Side-chain replacements in a minibinder against a Parabacteroides distasonis sigma factor

The target is a sigma factor from Parabacteroides distasonis, or possibly one domain of it. Its site is a largely helical surface of aromatic and aliphatic side chains interspersed with polar ones, and the binder is a helical protein of 94 residues. All structures and binding effects here are predicted by computation, not measured.

Target sequence: MGVFVRDIKGLLESVSVDNRGAFERFYNLYYDQVFRFAYYCLGEKEACREVVTDVFFSVWQSRKRLKDIDNIDTYLLFPYVTSLFVFKQGIKT

Starting binder, the initial lead: MDIEKFADELLDLIDEFAETKKIKDKKPLKKLKKLAKQLAEILKKAEEGEDKEEVVEDLKETFKELRDIIFENNPFAKLIKKILIALAKEIIEN

The first mutant has threonine in place of Ala46, alanine in place of Leu84 and phenylalanine in place of Ile92. The original residues touch, respectively, the target's Phe85, its Leu77 and Phe78, and its Cys41 and Leu84. Together the replacements are expected to reduce affinity sharply. No reliable bound structure emerges; lost nonpolar contact at 84 and crowding at 46 or 92 are all possible causes.

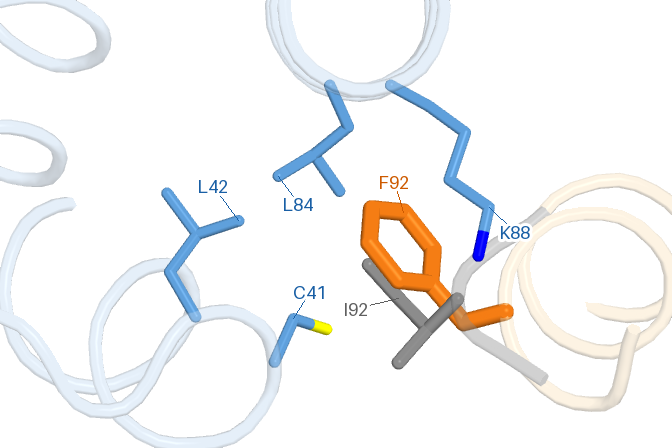
Phenylalanine in place of binder Ile92 near target Cys41, Leu42, Leu84 and Lys88, with the old side chain gray, the new orange and target residues blue. Dashes in these pictures mark polar contacts in a single prediction; the text goes by what most predictions agree on, which may be fewer bonds.

Next come valine in place of Ile42, asparagine in place of Lys52 and isoleucine in place of Leu84. Ile42 rests on target Phe85 and Leu84 on target Leu77 and Phe78, while Lys52 lies against target Gln89 and Ile91 and hydrogen-bonds to the Gln89 backbone. Expected affinity falls. Val42 and Ile84 keep their partners, Ile84 adding target Val81; Asn52 forms hydrogen bonds to Gln89 but loses lysine's packing. That loss, or isoleucine's branching near the helix backbone, may be responsible.

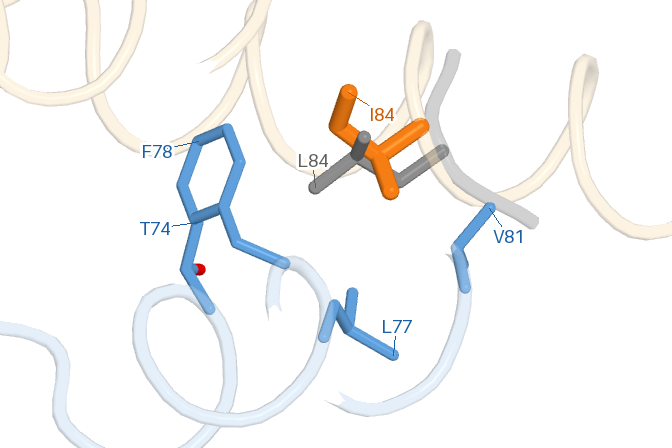
Isoleucine in place of binder Leu84, with target Thr74, Leu77, Phe78 and Val81.

Another mutant puts lysine in place of Leu84, the partner of target Leu77 and Phe78, and proline in place of Leu87, which touches target Val81. A large loss of affinity is expected. The complex cannot be modelled with confidence, plausibly because a charge enters a nonpolar patch and proline disrupts the fourth helix.

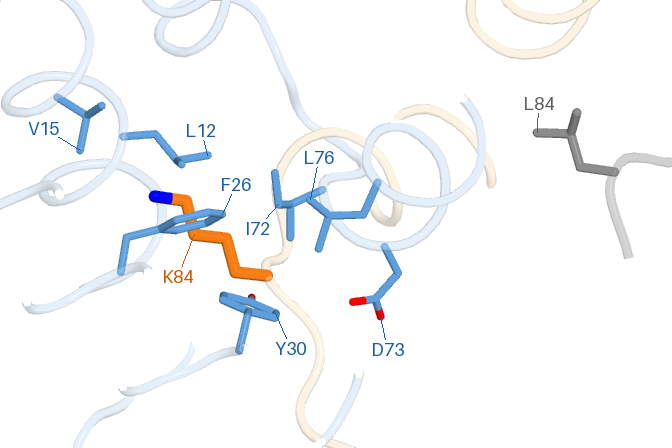
Lysine in place of binder Leu84, overlaid on the earlier design's pose, with target Leu12, Val15, Phe26, Tyr30, Ile72, Asp73 and Leu76.

Glutamate in place of Asp68, which has no steady target contact, is paired with alanine in place of Ile92, which touches target Cys41 and Leu84. This is expected to enhance affinity, and the mutant becomes the current lead. Ala92 still meets Cys41, and its backbone now hydrogen-bonds to target Lys88; Glu68 finds no consistent partner in this model. A smaller side chain may let the helix end settle closer, though the two replacements are not tested apart.

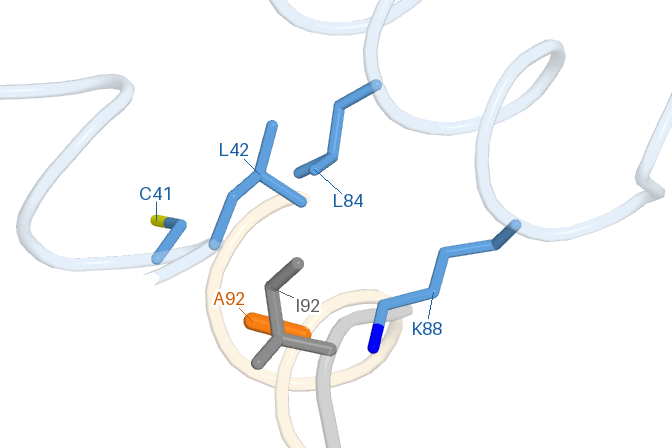
Alanine in place of binder Ile92, with target Cys41, Leu42, Leu84 and Lys88.

On this lead go proline in place of Lys52, phenylalanine in place of Glu53 and lysine in place of Ala92. Lys52 engages target Gln89 and Ile91, Glu53 grazes that same isoleucine, and Ala92 meets target Cys41 and Lys88. The combination is expected to reduce affinity. Pro52 and Phe53 both lie against target Ile91, and Lys92 keeps Cys41 and bonds to the backbone of target Tyr40. The hydrogen bonds to Gln89 and Lys88 disappear, however, which probably outweighs these gains.

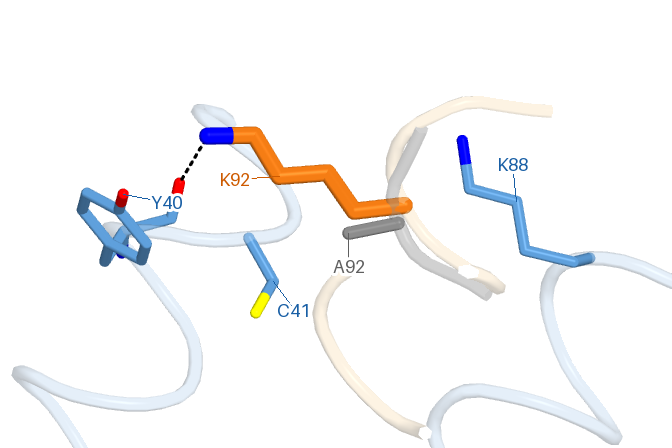
Lysine in place of binder Ala92, with target Tyr40, Cys41 and Lys88.

The following mutant has phenylalanine in place of Leu59, leucine in place of Phe63 and serine in place of Lys81. The old residues cover, in turn, the target's Phe85, its Phe78, Val81 and Thr82, and its Thr74 and Leu77. Expected affinity is about unchanged, so the current lead stays. Phe59 adds Val81, while Leu63 gives up Phe78 and Ser81 gives up Leu77. Moving the ring along the helix seems to redistribute packing without improving it.

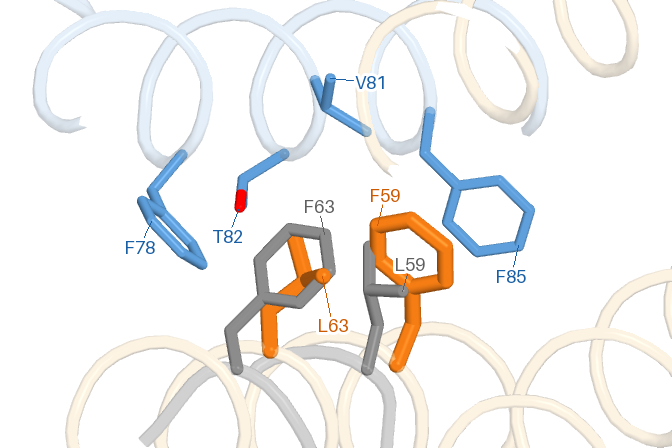
Leucine in place of binder Phe63 and phenylalanine in place of Leu59, with target Phe78, Val81, Thr82 and Phe85.

Aspartate in place of Glu53, at the fringe of target Ile91, accompanies glutamate in place of Lys60, which leans on target Thr82. Little effect on affinity is expected. Asp53 has no steady contact, and Glu60 keeps Thr82 while adding a hydrogen bond to it. Position 60 apparently accepts either charge.

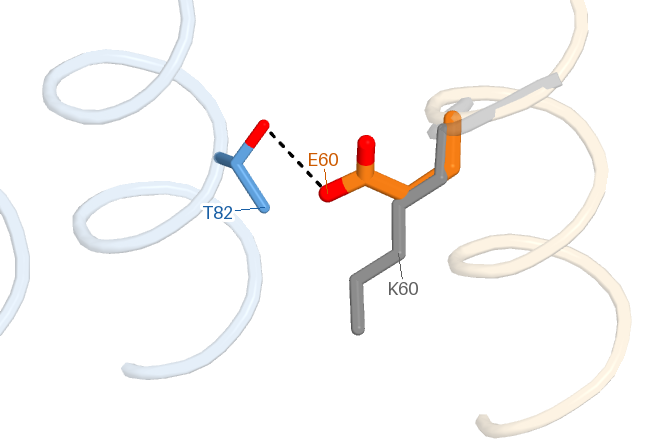
Glutamate in place of binder Lys60, with target Thr82.

Aspartate in place of the peripheral Glu53 returns, now with methionine in place of the binder's Ile91, which sits against target Leu84, Phe85 and Lys88. The pair is expected to reduce affinity. Asp53 stays marginal; Met91 trades Lys88 for target Val81, and Ala92 loses its bond to Lys88. Since Asp53 was tolerated before, the longer, more flexible methionine is the likelier cause.

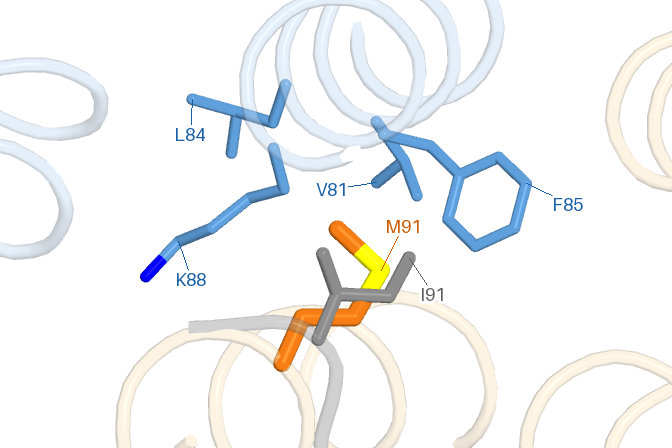
Methionine in place of binder Ile91, with target Val81, Leu84, Phe85 and Lys88.

Phenylalanine in place of Leu43, glutamine in place of Ile91 and glutamate in place of Asn94 are tried together. Leu43 touches target Phe85, binder Ile91 touches target Leu84, Phe85 and Lys88, and Asn94 only brushes Lys88. Expected affinity drops steeply. Phe43 and Glu94 keep similar contacts; Gln91 retains Leu84 and Phe85 and forms hydrogen bonds with Phe85 and Lys88, while Ala92 again loses its bond. Burying an amide among nonpolar groups is probably costly, although the bulkier Phe43 may contribute.

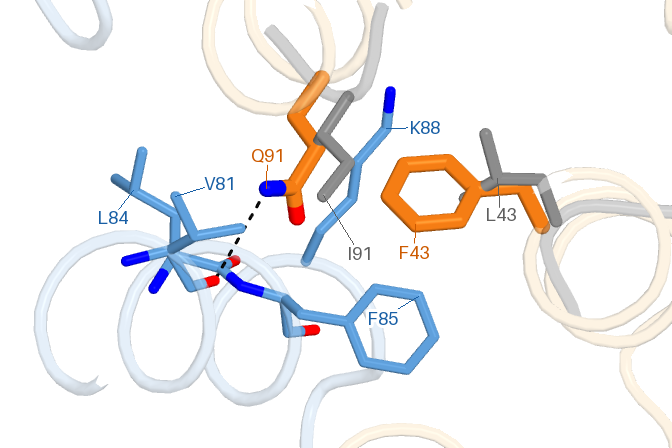
Glutamine in place of binder Ile91 and phenylalanine in place of Leu43, with target Val81, Leu84, Phe85 and Lys88.

The next mutant carries leucine in place of Phe63, serine in place of Ala77 and serine in place of Lys81. Beforehand, these touch the target's Phe78, Val81 and Thr82, its Asn71, and its Thr74 and Leu77, respectively. An enhancement in affinity is expected, making this the current lead. Leu63 fits against Phe78 and Val81, Ser77 hydrogen-bonds to Thr74, and Ser81 touches that threonine too. Binder Ile80 and Leu84 gain Phe78 and Val81, respectively, suggesting a closer fit. Leu63 and Ser81 brought no gain alongside Phe59, so either adding Ser77 or retaining Leu59 may make the difference.

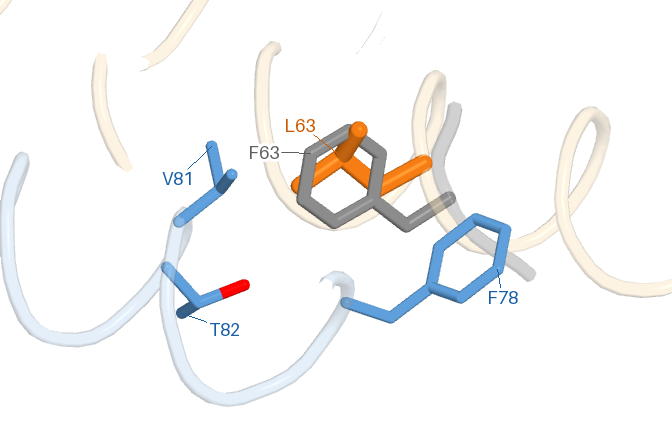
Leucine in place of binder Phe63, with target Phe78, Val81 and Thr82.

The new lead receives methionine in place of Leu43, beside target Phe85, and lysine in place of Arg67, which lies on target Tyr75 and Phe78. Affinity is expected to hold steady. Both keep their partners, presumably because methionine remains nonpolar and lysine still offers a long carbon chain to the rings.

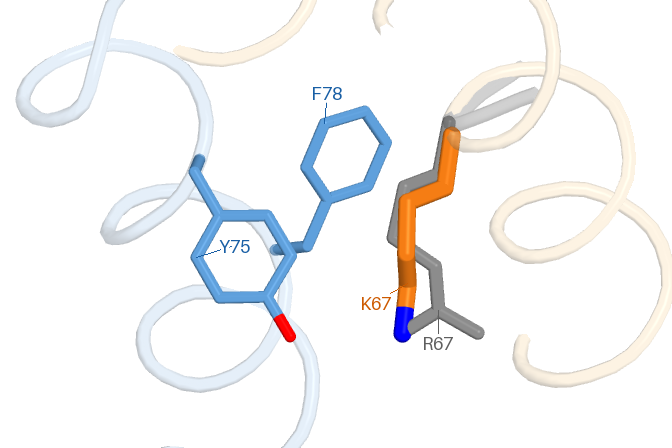
Lysine in place of binder Arg67, with target Tyr75 and Phe78.

Valine in place of Ile3, which lacks steady target contact, joins methionine in place of Leu43 and arginine in place of Lys60, the neighbors of target Phe85 and Thr82. No appreciable change in affinity is expected. Val3 stays off the target and the other two preserve their contacts, as suits such conservative replacements.

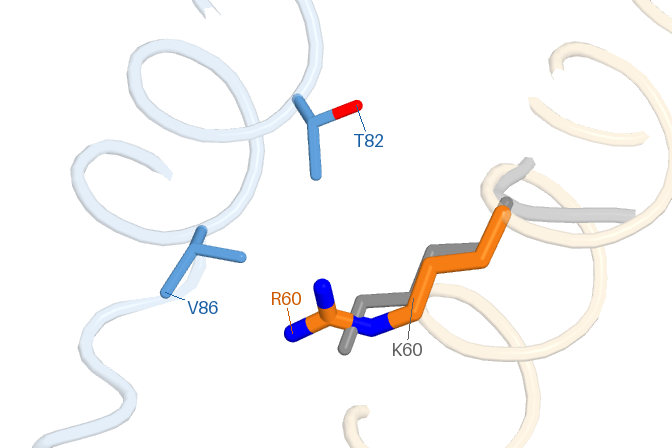
Arginine in place of binder Lys60, with target Thr82 and Val86.

Then come tyrosine in place of Lys52, leucine in place of Val55 and tryptophan in place of Ala92. The old side chains meet the target's Gln89 and Ile91, its Phe85, and its Cys41, with Ala92 also bonded to target Lys88. This mutant is expected to reduce affinity. Trp92 keeps that bond and spreads over target Cys41, Leu42, Leu84, Phe87, Lys88 and Ile91, and Leu55 stays on Phe85. Tyr52, however, loses target Ile91 and the hydrogen bond to Gln89. The broader contact at 92 may bring crowding, or simply fail to offset the loss at 52.

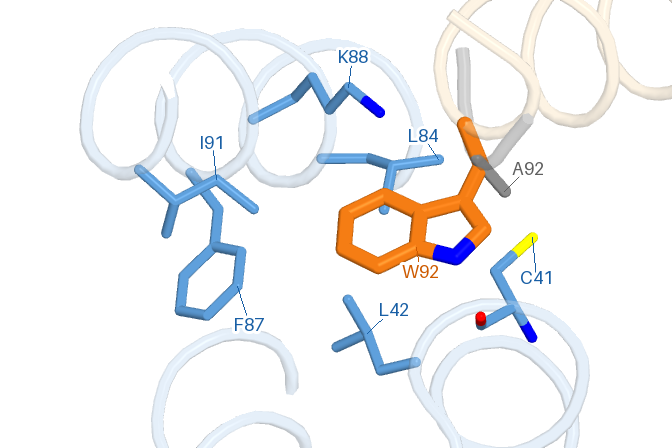
Tryptophan in place of binder Ala92, with target Cys41, Leu42, Leu84, Phe87, Lys88 and Ile91.

Lysine in place of Leu66 is combined with isoleucine in place of Leu84. Both leucines rest on target Phe78, and Leu84 also reaches target Leu77 and Val81. A severe reduction in affinity is expected. Ile84 keeps all three partners, but Lys66 scarcely reaches Phe78. Exchanging nonpolar cover for a charge is the likely main cost, though Ile84 also appeared in an earlier unfavorable mutant.

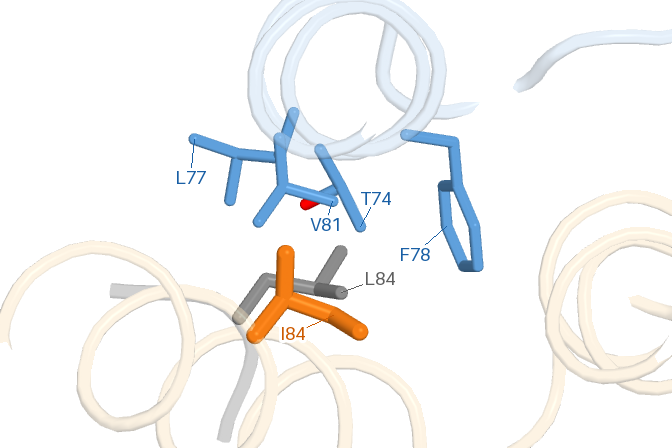
Isoleucine in place of binder Leu84, with target Thr74, Leu77, Phe78 and Val81.

Lysine in place of Arg67, over target Tyr75 and Phe78, is paired with isoleucine in place of Phe71, whose ring spans target Arg65, Asp68, Ile69 and Tyr75. Lower affinity is expected. Lys67 holds its contacts, whereas Ile71 retains only Ile69. Because Lys67 was tolerated earlier, losing the broad ring is the probable reason.

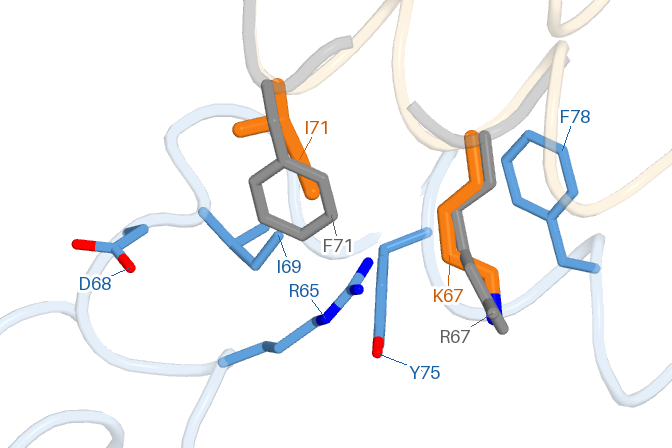
Isoleucine in place of binder Phe71 and lysine in place of Arg67, with target Arg65, Asp68, Ile69, Tyr75 and Phe78.

Asparagine in place of Glu53, skimming target Ile91, comes with valine in place of Leu66, on target Phe78. Expected affinity stays about level. Asn53 remains peripheral and Val66 still meets Phe78, suggesting that nonpolar character matters more than size at 66.

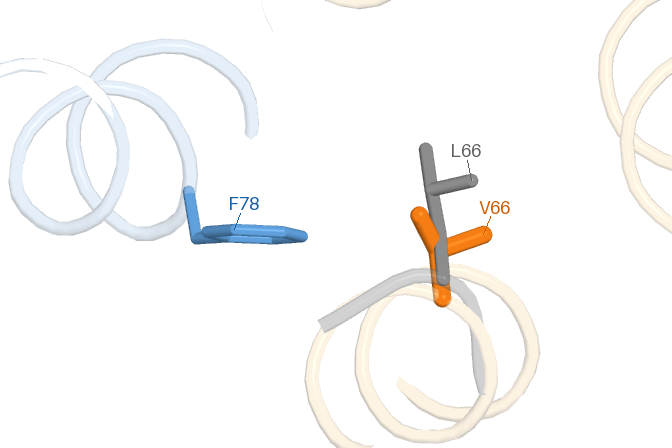
Valine in place of binder Leu66, with target Phe78.

The best design overall is therefore the current lead, which carries forward Leu63, Glu68, Ser77, Ser81 and Ala92 and is expected to bind more tightly than the starting binder. Its interface is modelled confidently and includes a salt bridge from Glu68 to target Arg65, not seen when that replacement first appeared.

Final binder: MDIEKFADELLDLIDEFAETKKIKDKKPLKKLKKLAKQLAEILKKAEEGEDKEEVVEDLKETLKELREIIFENNPFSKLISKILIALAKEIAEN

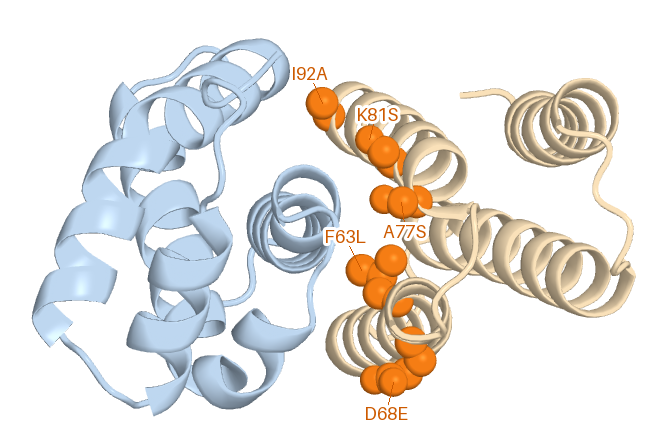
The whole final complex, with the target pale blue, the binder pale orange and side chains that differ from the start as orange spheres.

The predictions favor nonpolar cover over the target's Phe78, Val81 and Phe85. Binder Leu63, Leu66, Ile80, Leu84 and Leu87 supply it for the first two, while Ile42, Leu43, Ala46, Val55, Val56, Leu59 and Ile91 surround Phe85. Leucine is preferred at binder position 84 and isoleucine at 91, whereas 66 also accepts valine. Around this core, the predictions favor an aromatic ring at 71, lysine at 52 against target Gln89, serines at 77 and 81 beside target Thr74, and alanine at 92 near target Cys41 and Lys88. Positions 53, 60 and 67 tolerate some polar alternatives. Since replacements came in groups, individual preferences remain inferences, but the predictions argue against charges or amides in the nonpolar core, proline in the contacting helices, and bulk at 92, even when it adds contacts.